A minibinder on a uracil-DNA glycosylase: reading an interface one design at a time

The target, the type-4 uracil-DNA glycosylase from Burkholderiales: MAATQQPGFDLDQEPASLDECRRCPLWKDATQAVPGAGPRHAPLMIVGEQPGDQEDLQGKPFVGPAGAMLDRALEEAGVERKEVYVTNAVKHFKWEPRGKRRMHKSPARREVDACHYWLDIESGKIEPKVIVALGATALKAVLQGSGAKLQASMGHAIAQGSRVPAYCAR
The starting binder, a minibinder of 65 residues: QKKRRIRATEFRPPPGKTVTLALDVEYDDDDDDDDDDDDDEFMREYFIALRRNLRQAKRLILAMQ

Predicted structure:
């Protein structure tokens, strides 16, 4: 193939499982890939940025501090977490050492793009009615697959990379 | 520190369409370990916005049947 990808990326890979995924280099320093979790027909999908330290160690999404905050918000909103599909735009923890800690680093755009392979599969499988994106990285990933459709379905424009309506009230 | 206001609009989406709600926040400037009262205020505002988004998601799902 005459075209070359950046080192550590294999964007032509179609891995059979998340554990076998080597589409981006983040697997090298992560403990494991962290899959999304929840029921197959969940009407609500929540998409975060990436696993944190605890998610990486436990192999489960949203079990660390961000997960605790999400749980409190779900409870106060009257939403059962077990009825929600939760995932991240990037499935491997990206970090660098700072003293004794593993400090989170924002994923590069090319890492998010490589991992979008999985978010597309999840979106197609779950077919949620509503997606809540937790932050700019997650939003860009979600809109990459559905930006034109979302704009048409809502009847007004959503500008990427600047300001986005957070929700709609009746 | 950067902060973004989260805006809400009212509408009822067409049936059969996926609606995306988002928190438009930039958080990278808060990696410093030197704590600051603005960080606590930001996280409180983030939580309130998240809860509001989840309440709206629930309302939208009910409206879509």
């Amino acid at each position: 193939m005459a075209a070359t990808q950046q080192p550590g990326f294999d964007l032509d890979q179609e891995p059979a499982s998340l554990d076998e995924c080597r589409r981006c280099p983040l697997w090298k320093d992560a403990t494991q890939a962290v899959p999304g979790a929840g029921p197959r027909h969940a009407p609500l999908m929540i998409v975060g940025e990436q696993p944190g330290d605890q998610e990486d160690l436990q192999g489960k999404p949203f079990v660390g501090p961000a997960g605790a905050m999400l749980d409190r918000a779900l409870e106060e909103a009257g939403v059962e977490r077990k009825e929600v599909y939760v995932t991240n735009a990037v499935k491997h923890f990206k970090w660098e050492p700072r003293g004794k800690r593993r400090m989170h680093k924002s994923p590069a755009r090319r890492e998010v793009d490589a991992c979008h392979y999985w978010l597309d599969i999840e979106s197609g499988k779950i077919e949620p009615k509503v997606i809540v994106a937790l932050g700019a990285t997650a939003l860009k990933a979600v809109l990459q697959g559905s930006g034109a459709k979302l704009q048409a379905s809502m009847g007004h424009a959503i500008a990427q990379g600047s300001r986005v309506p957070a929700y709609c009230a009746r | 520190q950067k902060k973004r206001r989260i805006r809400a609009t009212e509408f009822r989406p067409p049936p059969g369409k996926t609606v995306t709600l988002a928190l438009d926040v930039e958080y990278d400037d808060d990696d410093d370990d030197d704590d600051d009262d603005d960080d606590d205020e930001f996280m409180r505002e983030y939580f309130i916005a998240l809860r509001r988004n989840l309440r709206q998601a629930k309302r939208l799902i009910l409206a879509m049947q």

Where does the binder sit? It uses two surfaces. Its second strand, around V19 to L23, lies along the target strand V130 to L134, and the backbones of V19, L21 and L23 hydrogen-bond there. Its long helix, from about M43 to M64, covers the target helix that runs from M69 to A77, then reaches P43, L44 and K129. Most of the target's side chains here are greasy, with a few charges at the edges, such as E76, R101 and K129. The effects on binding described below come from computation, as do the structures; nothing was measured in a laboratory.

Each design starts from the running best, which at first is the starting binder.

Q: What happens with A8P/D24N/D33E, which touches strand 1, strand 2 and the acidic loop?

A: Predicted binding is about the same, so the running best stays. D33 makes a salt bridge with the target's R101, and E33 loses it, although the charge is kept. N24 comes lightly against P165, A166 and Y167, where D24 had no steady partner, and position 8 touches nothing either way. The binder also shifts, and its E26 and Y27 pick up contacts with T137 and M69. These gains may offset the lost salt bridge.

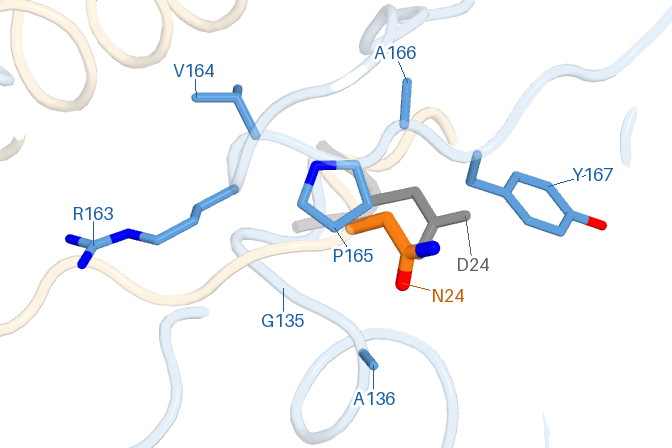
Close-up of D24N, with the old side chain gray, the new one orange and target residues including G135, A136, P165 and Y167 blue. Dashes in these pictures mark polar contacts in a single prediction; the description keeps to bonds found in a majority of the models.

Q: Now the helix. What does L50F/Q56F/K58Y do, placing three aromatic rings along it?

A: Predicted binding is much weaker, and the running best stays. In the running best, L50 packs against L70 and A73, while K58 hydrogen-bonds to the backbone of G78 and rests on V79. Q56 has no steady partner. With the three rings in place, the model no longer settles on a placement it can trust, so no new contacts can be read. The added bulk may not fit the closely packed helix, but the design cannot say which ring matters most.

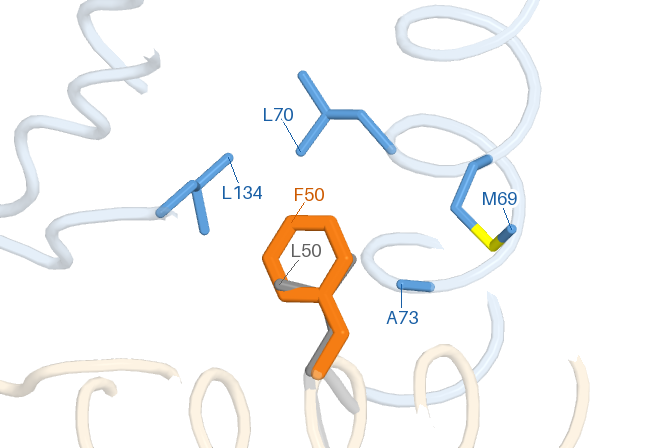
Close-up of L50F beside the target's M69, L70, A73 and L134.

Q: What if side chains are trimmed, with P14D/L23G/L54V in a loop, strand 2 and the helix?

A: This design has weaker predicted binding and is not carried forward. G23 keeps its backbone hydrogen bond with A133 but loses the one with G135. V54 lets go of A73, holds L74 and adds A77 and V79. D14 only grazes V164. New contacts from D32 to R98 and from K58 to the backbone of A77 do not make up the difference. Less greasy surface at positions 23 and 54 may contribute, though the three mutations are not separated.

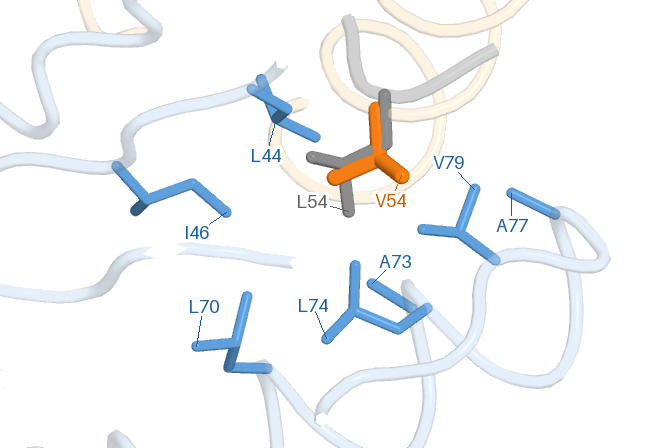
Close-up of L54V with the target's L70, A73, L74, A77 and V79.

Q: Can methionine stand in for leucine in the middle of strand 2, as in K17Q/L21M?

A: There is no real change in predicted binding, and the running best is kept. M21 retains both backbone hydrogen bonds, with I131 and A133, and still packs on V130, though it gives up V132. Q17 keeps a light touch on K129 and loses the one on S153. Methionine is also nonpolar, which may be why the exchange is tolerated.

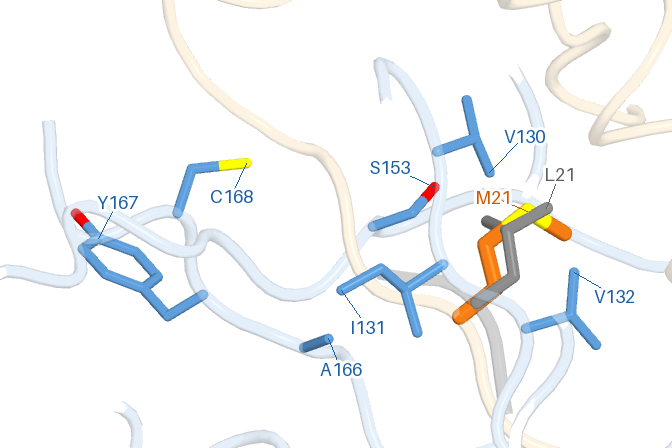
Close-up of L21M with the target's V130, I131 and V132.

Q: Strand 1 has had little attention so far. What does R7K/E10M do there?

A: Predicted binding holds level, so nothing is carried forward. K7 finds I158, where R7 had no steady partner, while M10 loses a faint touch on A169. As the binder shifts, F11 reaches L139 and L143, and D24 reaches A136. These extra contacts bring no predicted gain, and the contacts alone don't explain why.

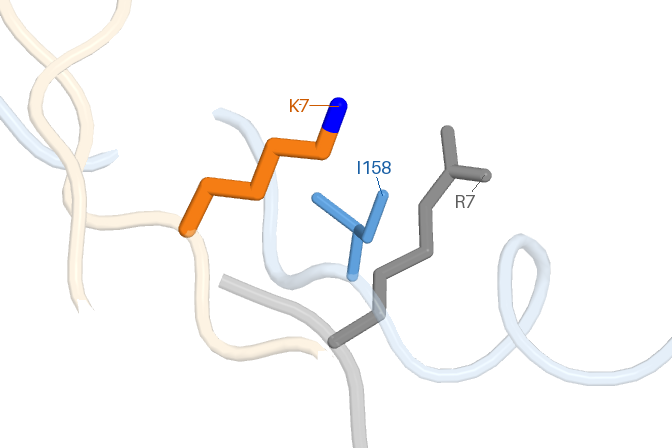
Close-up of R7K near the target's I158, with the old binder laid onto the new pose.

Q: What about T18E/T20L/R52V, with two mutations at the start of strand 2 and one on the helix?

A: Predicted binding is weaker, and the running best remains. T18 hydrogen-bonds to the backbone of P128 and packs on I131. E18 loses both and lies against the positively charged K129 and R163 instead. L20 gains greasy neighbors, touching I131, L139 and L143 as well as V142. Position 52 has no steady contact before or after. Losing the T18 contacts may cost more than L20 adds, but these mutations arrive together.

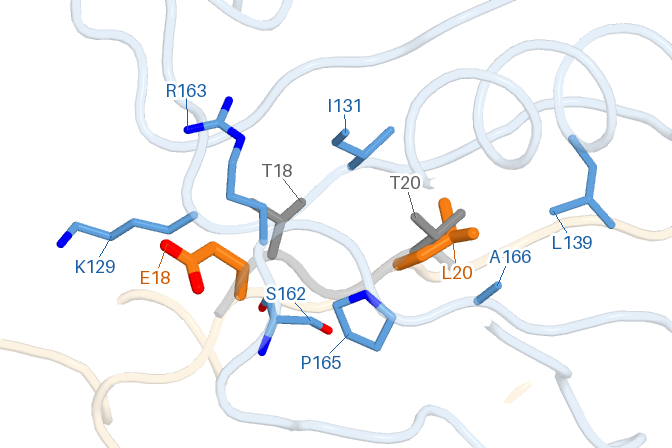
Close-up of T18E and T20L with the target's K129, I131, L139 and R163.

Q: What follows from R12P/D24S/M64L, spread over a loop, strand 2 and the end of the helix?

A: The prediction barely moves, and the running best stays. Positions 12 and 24 have no steady partner in either version. L64 packs on K129 just as M64 does, one nonpolar side chain replacing another. In the shifted pose T18 gains K129 and T20 loses V142, which may roughly cancel.

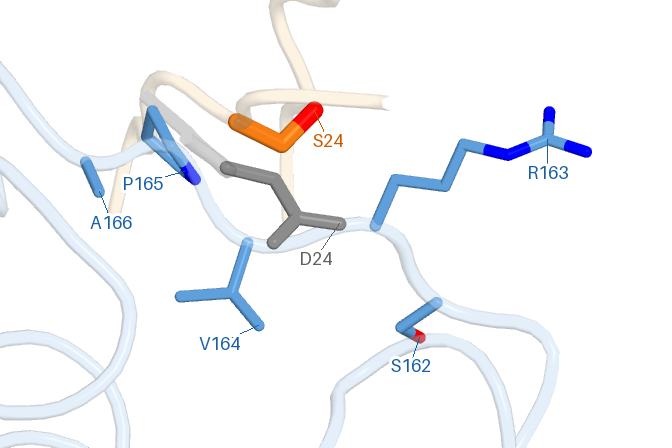
Close-up of D24S near the target's S162, R163, P165 and A166.

Q: And I6L/R7K, two conservative mutations side by side on strand 1?

A: Predicted binding is about the same, and the running best is unchanged. Neither position makes steady contact with the target, before or after, although the pose shifts a little. Small changes in side chains that touch nothing would be expected to matter little.

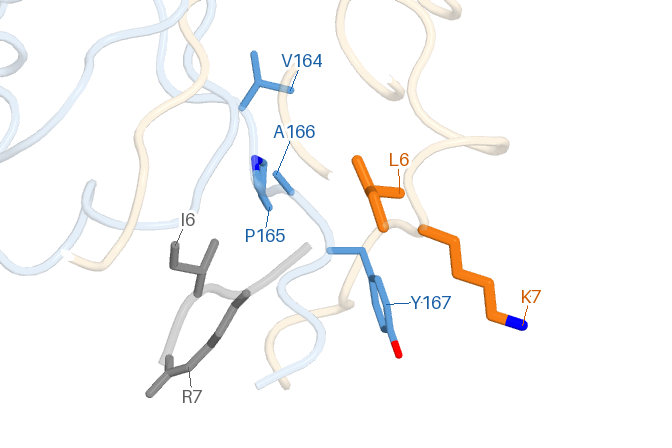
Close-up of I6L and R7K near the target's V164, P165, A166 and Y167, with the old binder laid onto the new pose.

Q: Back to the helix, where A57 and M64 both face the target. What does A57V/M64Q do?

A: Predicted binding is much weaker, and the design is dropped. V57 still packs on L44 and V130, as A57 does. Q64 only grazes K129, where M64 packs firmly, and nearby I61 loses L44. The larger valine may crowd this close spot, but the listed contacts change too little to explain so large a drop, and either mutation could be responsible.

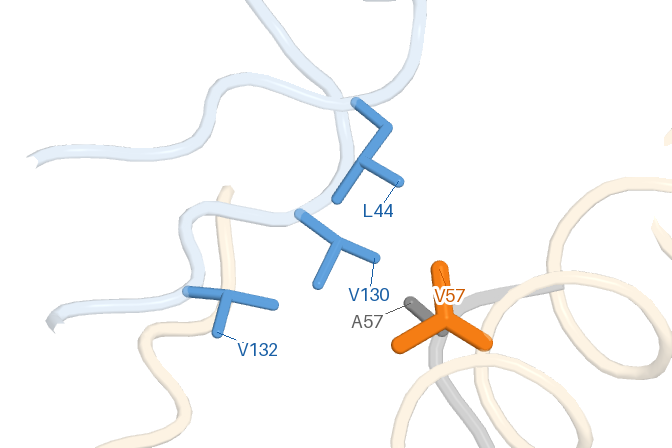
Close-up of A57V with the target's L44, V130 and V132.

Q: What if a charge goes into strand 2 and a ring into the helix, as in V19E/I61Y?

A: Predicted binding comes out level, so the running best stays. E19 keeps the backbone hydrogen bonds with K129 and I131, and its side chain packs on V130. Y61 holds P43 and L44 but exchanges V130 for K129. Elsewhere E26, Y27 and D30 gain contacts with T137, P65 and M103. Since the strand pairing at position 19 uses the backbone, the side chain there may have some freedom.

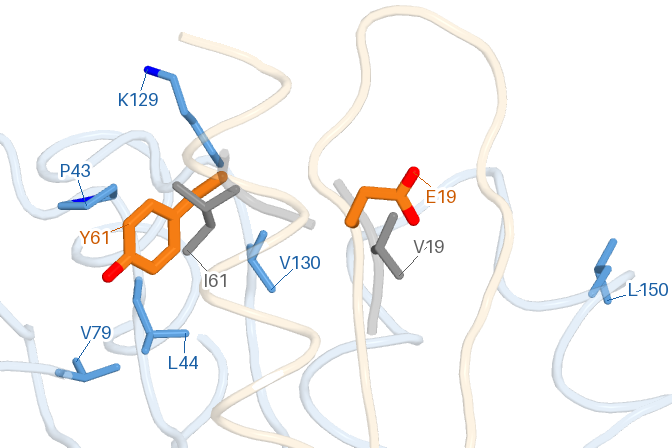
Close-up of V19E and I61Y with the target's P43, L44, K129 and V130.

Q: What does A22G/N53T/L60I do, with one mutation on strand 2 and two on the helix?

A: Predicted binding is stronger, and this design becomes the running best. G22 has less to offer than A22, touching A133 and L139 only lightly. T53 now packs on V132, which N53 merely brushes, and I60 packs on V130, which L60 merely brushes. After a shift in pose, F11 reaches L139 and L143, and T20 reaches L143. Closer packing on the greasy strand is a likely reason, but the three mutations share the credit.

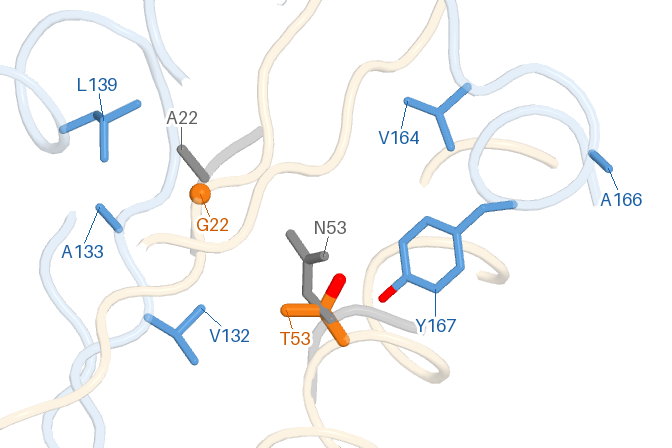
Close-up of A22G and N53T with the target's V132, A133 and L139.

Q: From this new running best, how does P14F/Y46L/L54Q fare?

A: Predicted binding is much weaker, and the running best stays. Y46 packs on M69, L54 packs on A73 and L74, and P14 has no steady partner. With the mutations, the model gives no placement worth trusting, so the new contacts are unknown. Polar Q54 is probably a poor match for greasy A73 and L74, yet the other two mutations may also contribute.

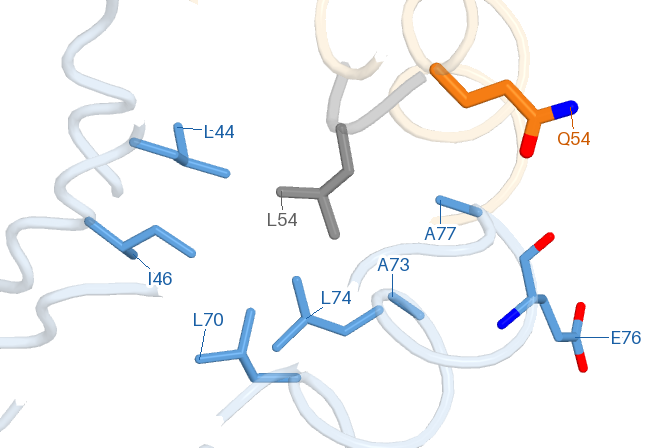
Close-up of L54Q with the target's L70, A73, L74 and A77, the variant laid onto the earlier design's pose.

Q: What do E45T/Q65H do, one on the helix and one at the very end of the chain?

A: Nothing much changes in predicted binding, and the running best is kept. Position 45 has no steady contact in either form. H65 loses only the faint touch that Q65 has on K129. With so little at stake at either site, a level result is unsurprising.

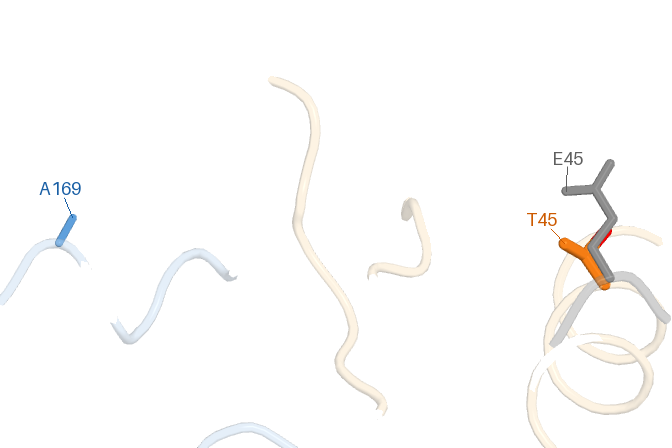
Close-up of E45T near the target's A169.

Q: What about R7N/D24N/I48Y, where the running best now has contacts at positions 7 and 24?

A: Predicted binding is about the same, so the running best stays. N7 loses the packing of R7 on Q160. N24 still packs on G135 and A136 but gives up the hydrogen bond that D24 makes to the backbone of A136. Position 48 touches nothing, even as tyrosine, while F11 gains L150. The retained packing at position 24 may be enough to make up for the lost bond.

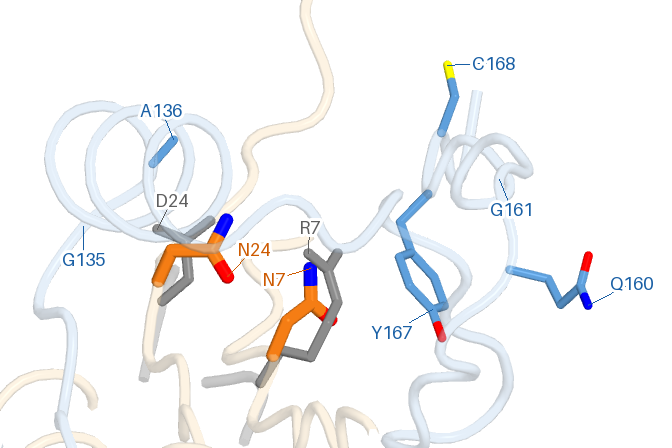
Close-up of R7N and D24N with the target's G135, A136 and Q160.

Q: What does valine do in two places at once, as in P14V/T20V?

A: Predicted binding is stronger, and this design takes over as the running best. V20 packs on V142 and L143, the same partners T20 has. V14 adds a light touch on M154, and T18 loses its packing on P128. Valine lacks threonine's polar group, which may suit the greasy V142 and L143 better, although P14V comes along and could share the credit.

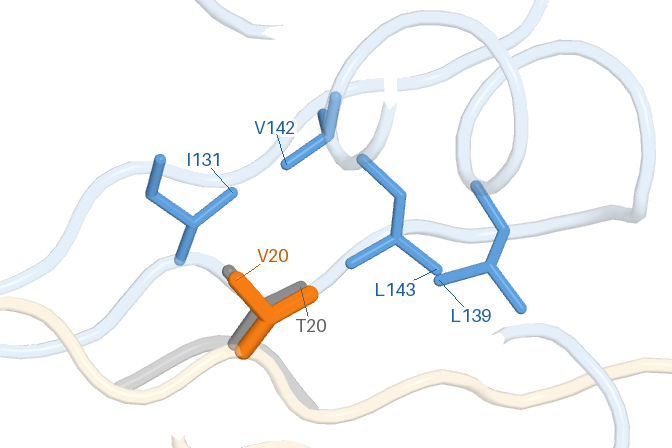
Close-up of T20V with the target's I131, L139, V142 and L143, the old binder laid onto the new pose.

Q: What does I6P/F47H do, pairing a proline in strand 1 with a histidine on the helix?

A: Predicted binding is weaker, and the running best remains. F47 packs on R72, A73 and E76. H47 packs on M69 and A73 and hydrogen-bonds to R72 and E76. Position 6 has no steady partner, but in the new pose F11 loses L139 and L143, and D24 loses G135. Proline often disturbs a strand, so I6P may matter indirectly.

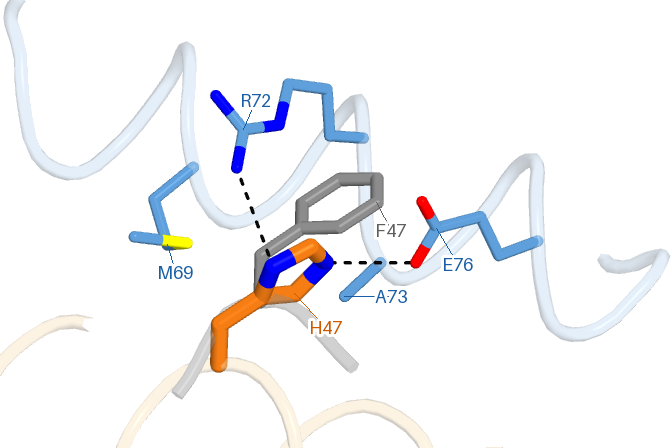
Close-up of F47H from the design with I6P, with the target's M69, R72, A73 and E76.

Q: What of F11Y/V20I/D39I, with two mutations facing the same greasy patch?

A: Predicted binding stays level, so the running best is kept. Y11 and I20 both pack on L139 and L143 or V142 and L143, exactly as F11 and V20 do, and position 39 touches nothing. The ring at 11 and the branched, nonpolar side chain at 20 are both preserved, which may explain the tolerance.

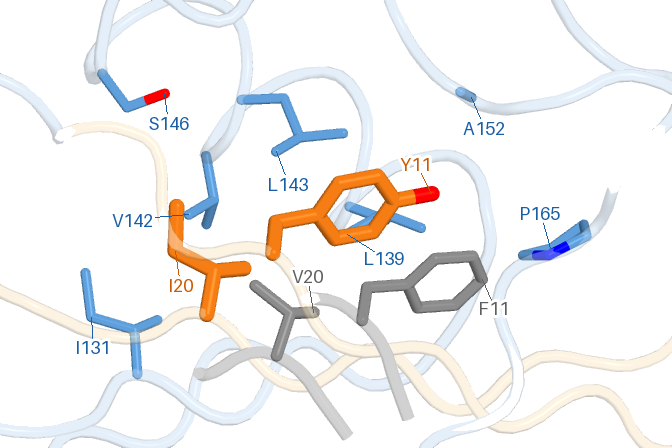
Close-up of F11Y and V20I with the target's L139, V142 and L143.

Q: And F47H once more, this time beside the loop mutation in R12H/F47H?

A: Predicted binding is about the same, and the running best does not change. H47 packs on R72 and A73 and hydrogen-bonds to E76, while position 12 has no steady contact. The new bond may compensate for the lost packing on E76. Since H47 is tolerated here, the weaker result beside I6P is hard to blame on F47H alone.

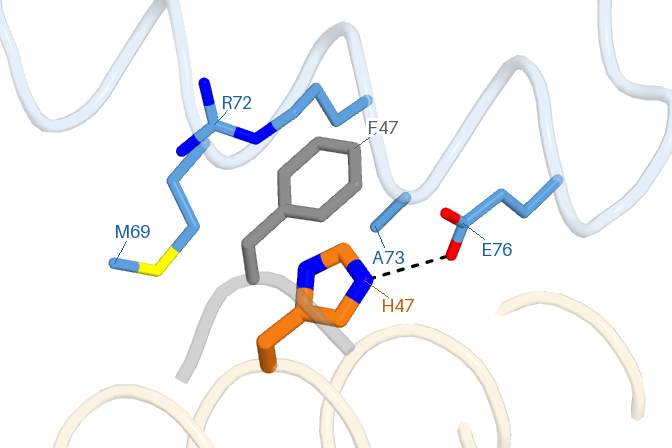
Close-up of F47H from the design with R12H, with the target's M69, R72, A73 and E76.

The best design overall is therefore the one that introduced P14V/T20V, which also carries A22G/N53T/L60I. Its predicted binding is stronger than that of the starting binder.

The final binder: QKKRRIRATEFRPVPGKTVVLGLDVEYDDDDDDDDDDDDDEFMREYFIALRRTLRQAKRIILAMQ

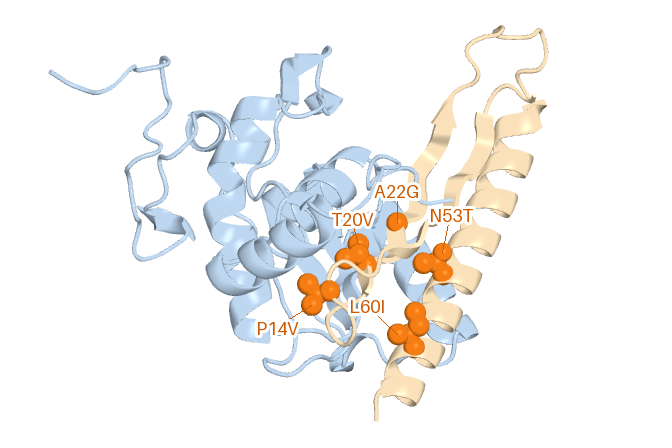
The whole final complex, with the target pale blue, the binder pale orange and the side chains that differ from the start shown as orange spheres.

So what does this target want from a binder? The predictions favor a strand that pairs with I131, A133 and their neighbors through its backbone, as V19, L21 and L23 do. Side chains there have some room: M21 and E19 are tolerated, whereas G23 appears only in a weaker design. Beside that strand, V142 and L143 seem to want a nonpolar side chain. Valine at 20 is in the best design and isoleucine holds level, while leucine appears only in a weaker design alongside T18E. An aromatic ring at 11 serves L139 and L143, as phenylalanine or tyrosine.

On the helix, L50 and L54 give the greasy face around L70, A73 and L74 what it appears to need. Every design that changes either one is weaker, though always with other mutations present. Small A57 and nonpolar M64 look worth keeping, since A57V/M64Q does badly while M64L is tolerated. T53 and I60 pack on V132 and V130 in the best design. Position 47 accepts histidine in one setting. R51 forms a salt bridge with E76, and R55 hydrogen-bonds to that residue's backbone; neither was varied, so their importance is untested.

What should be avoided? The predictions caution against stacking several large rings on the helix, putting polar groups against its greasy contacts, and replacing T18 with an acid, with the doubt that none of these was tried alone. Positions with no steady contact, such as 12, 39, 45 and 48, matter little in the designs tried here.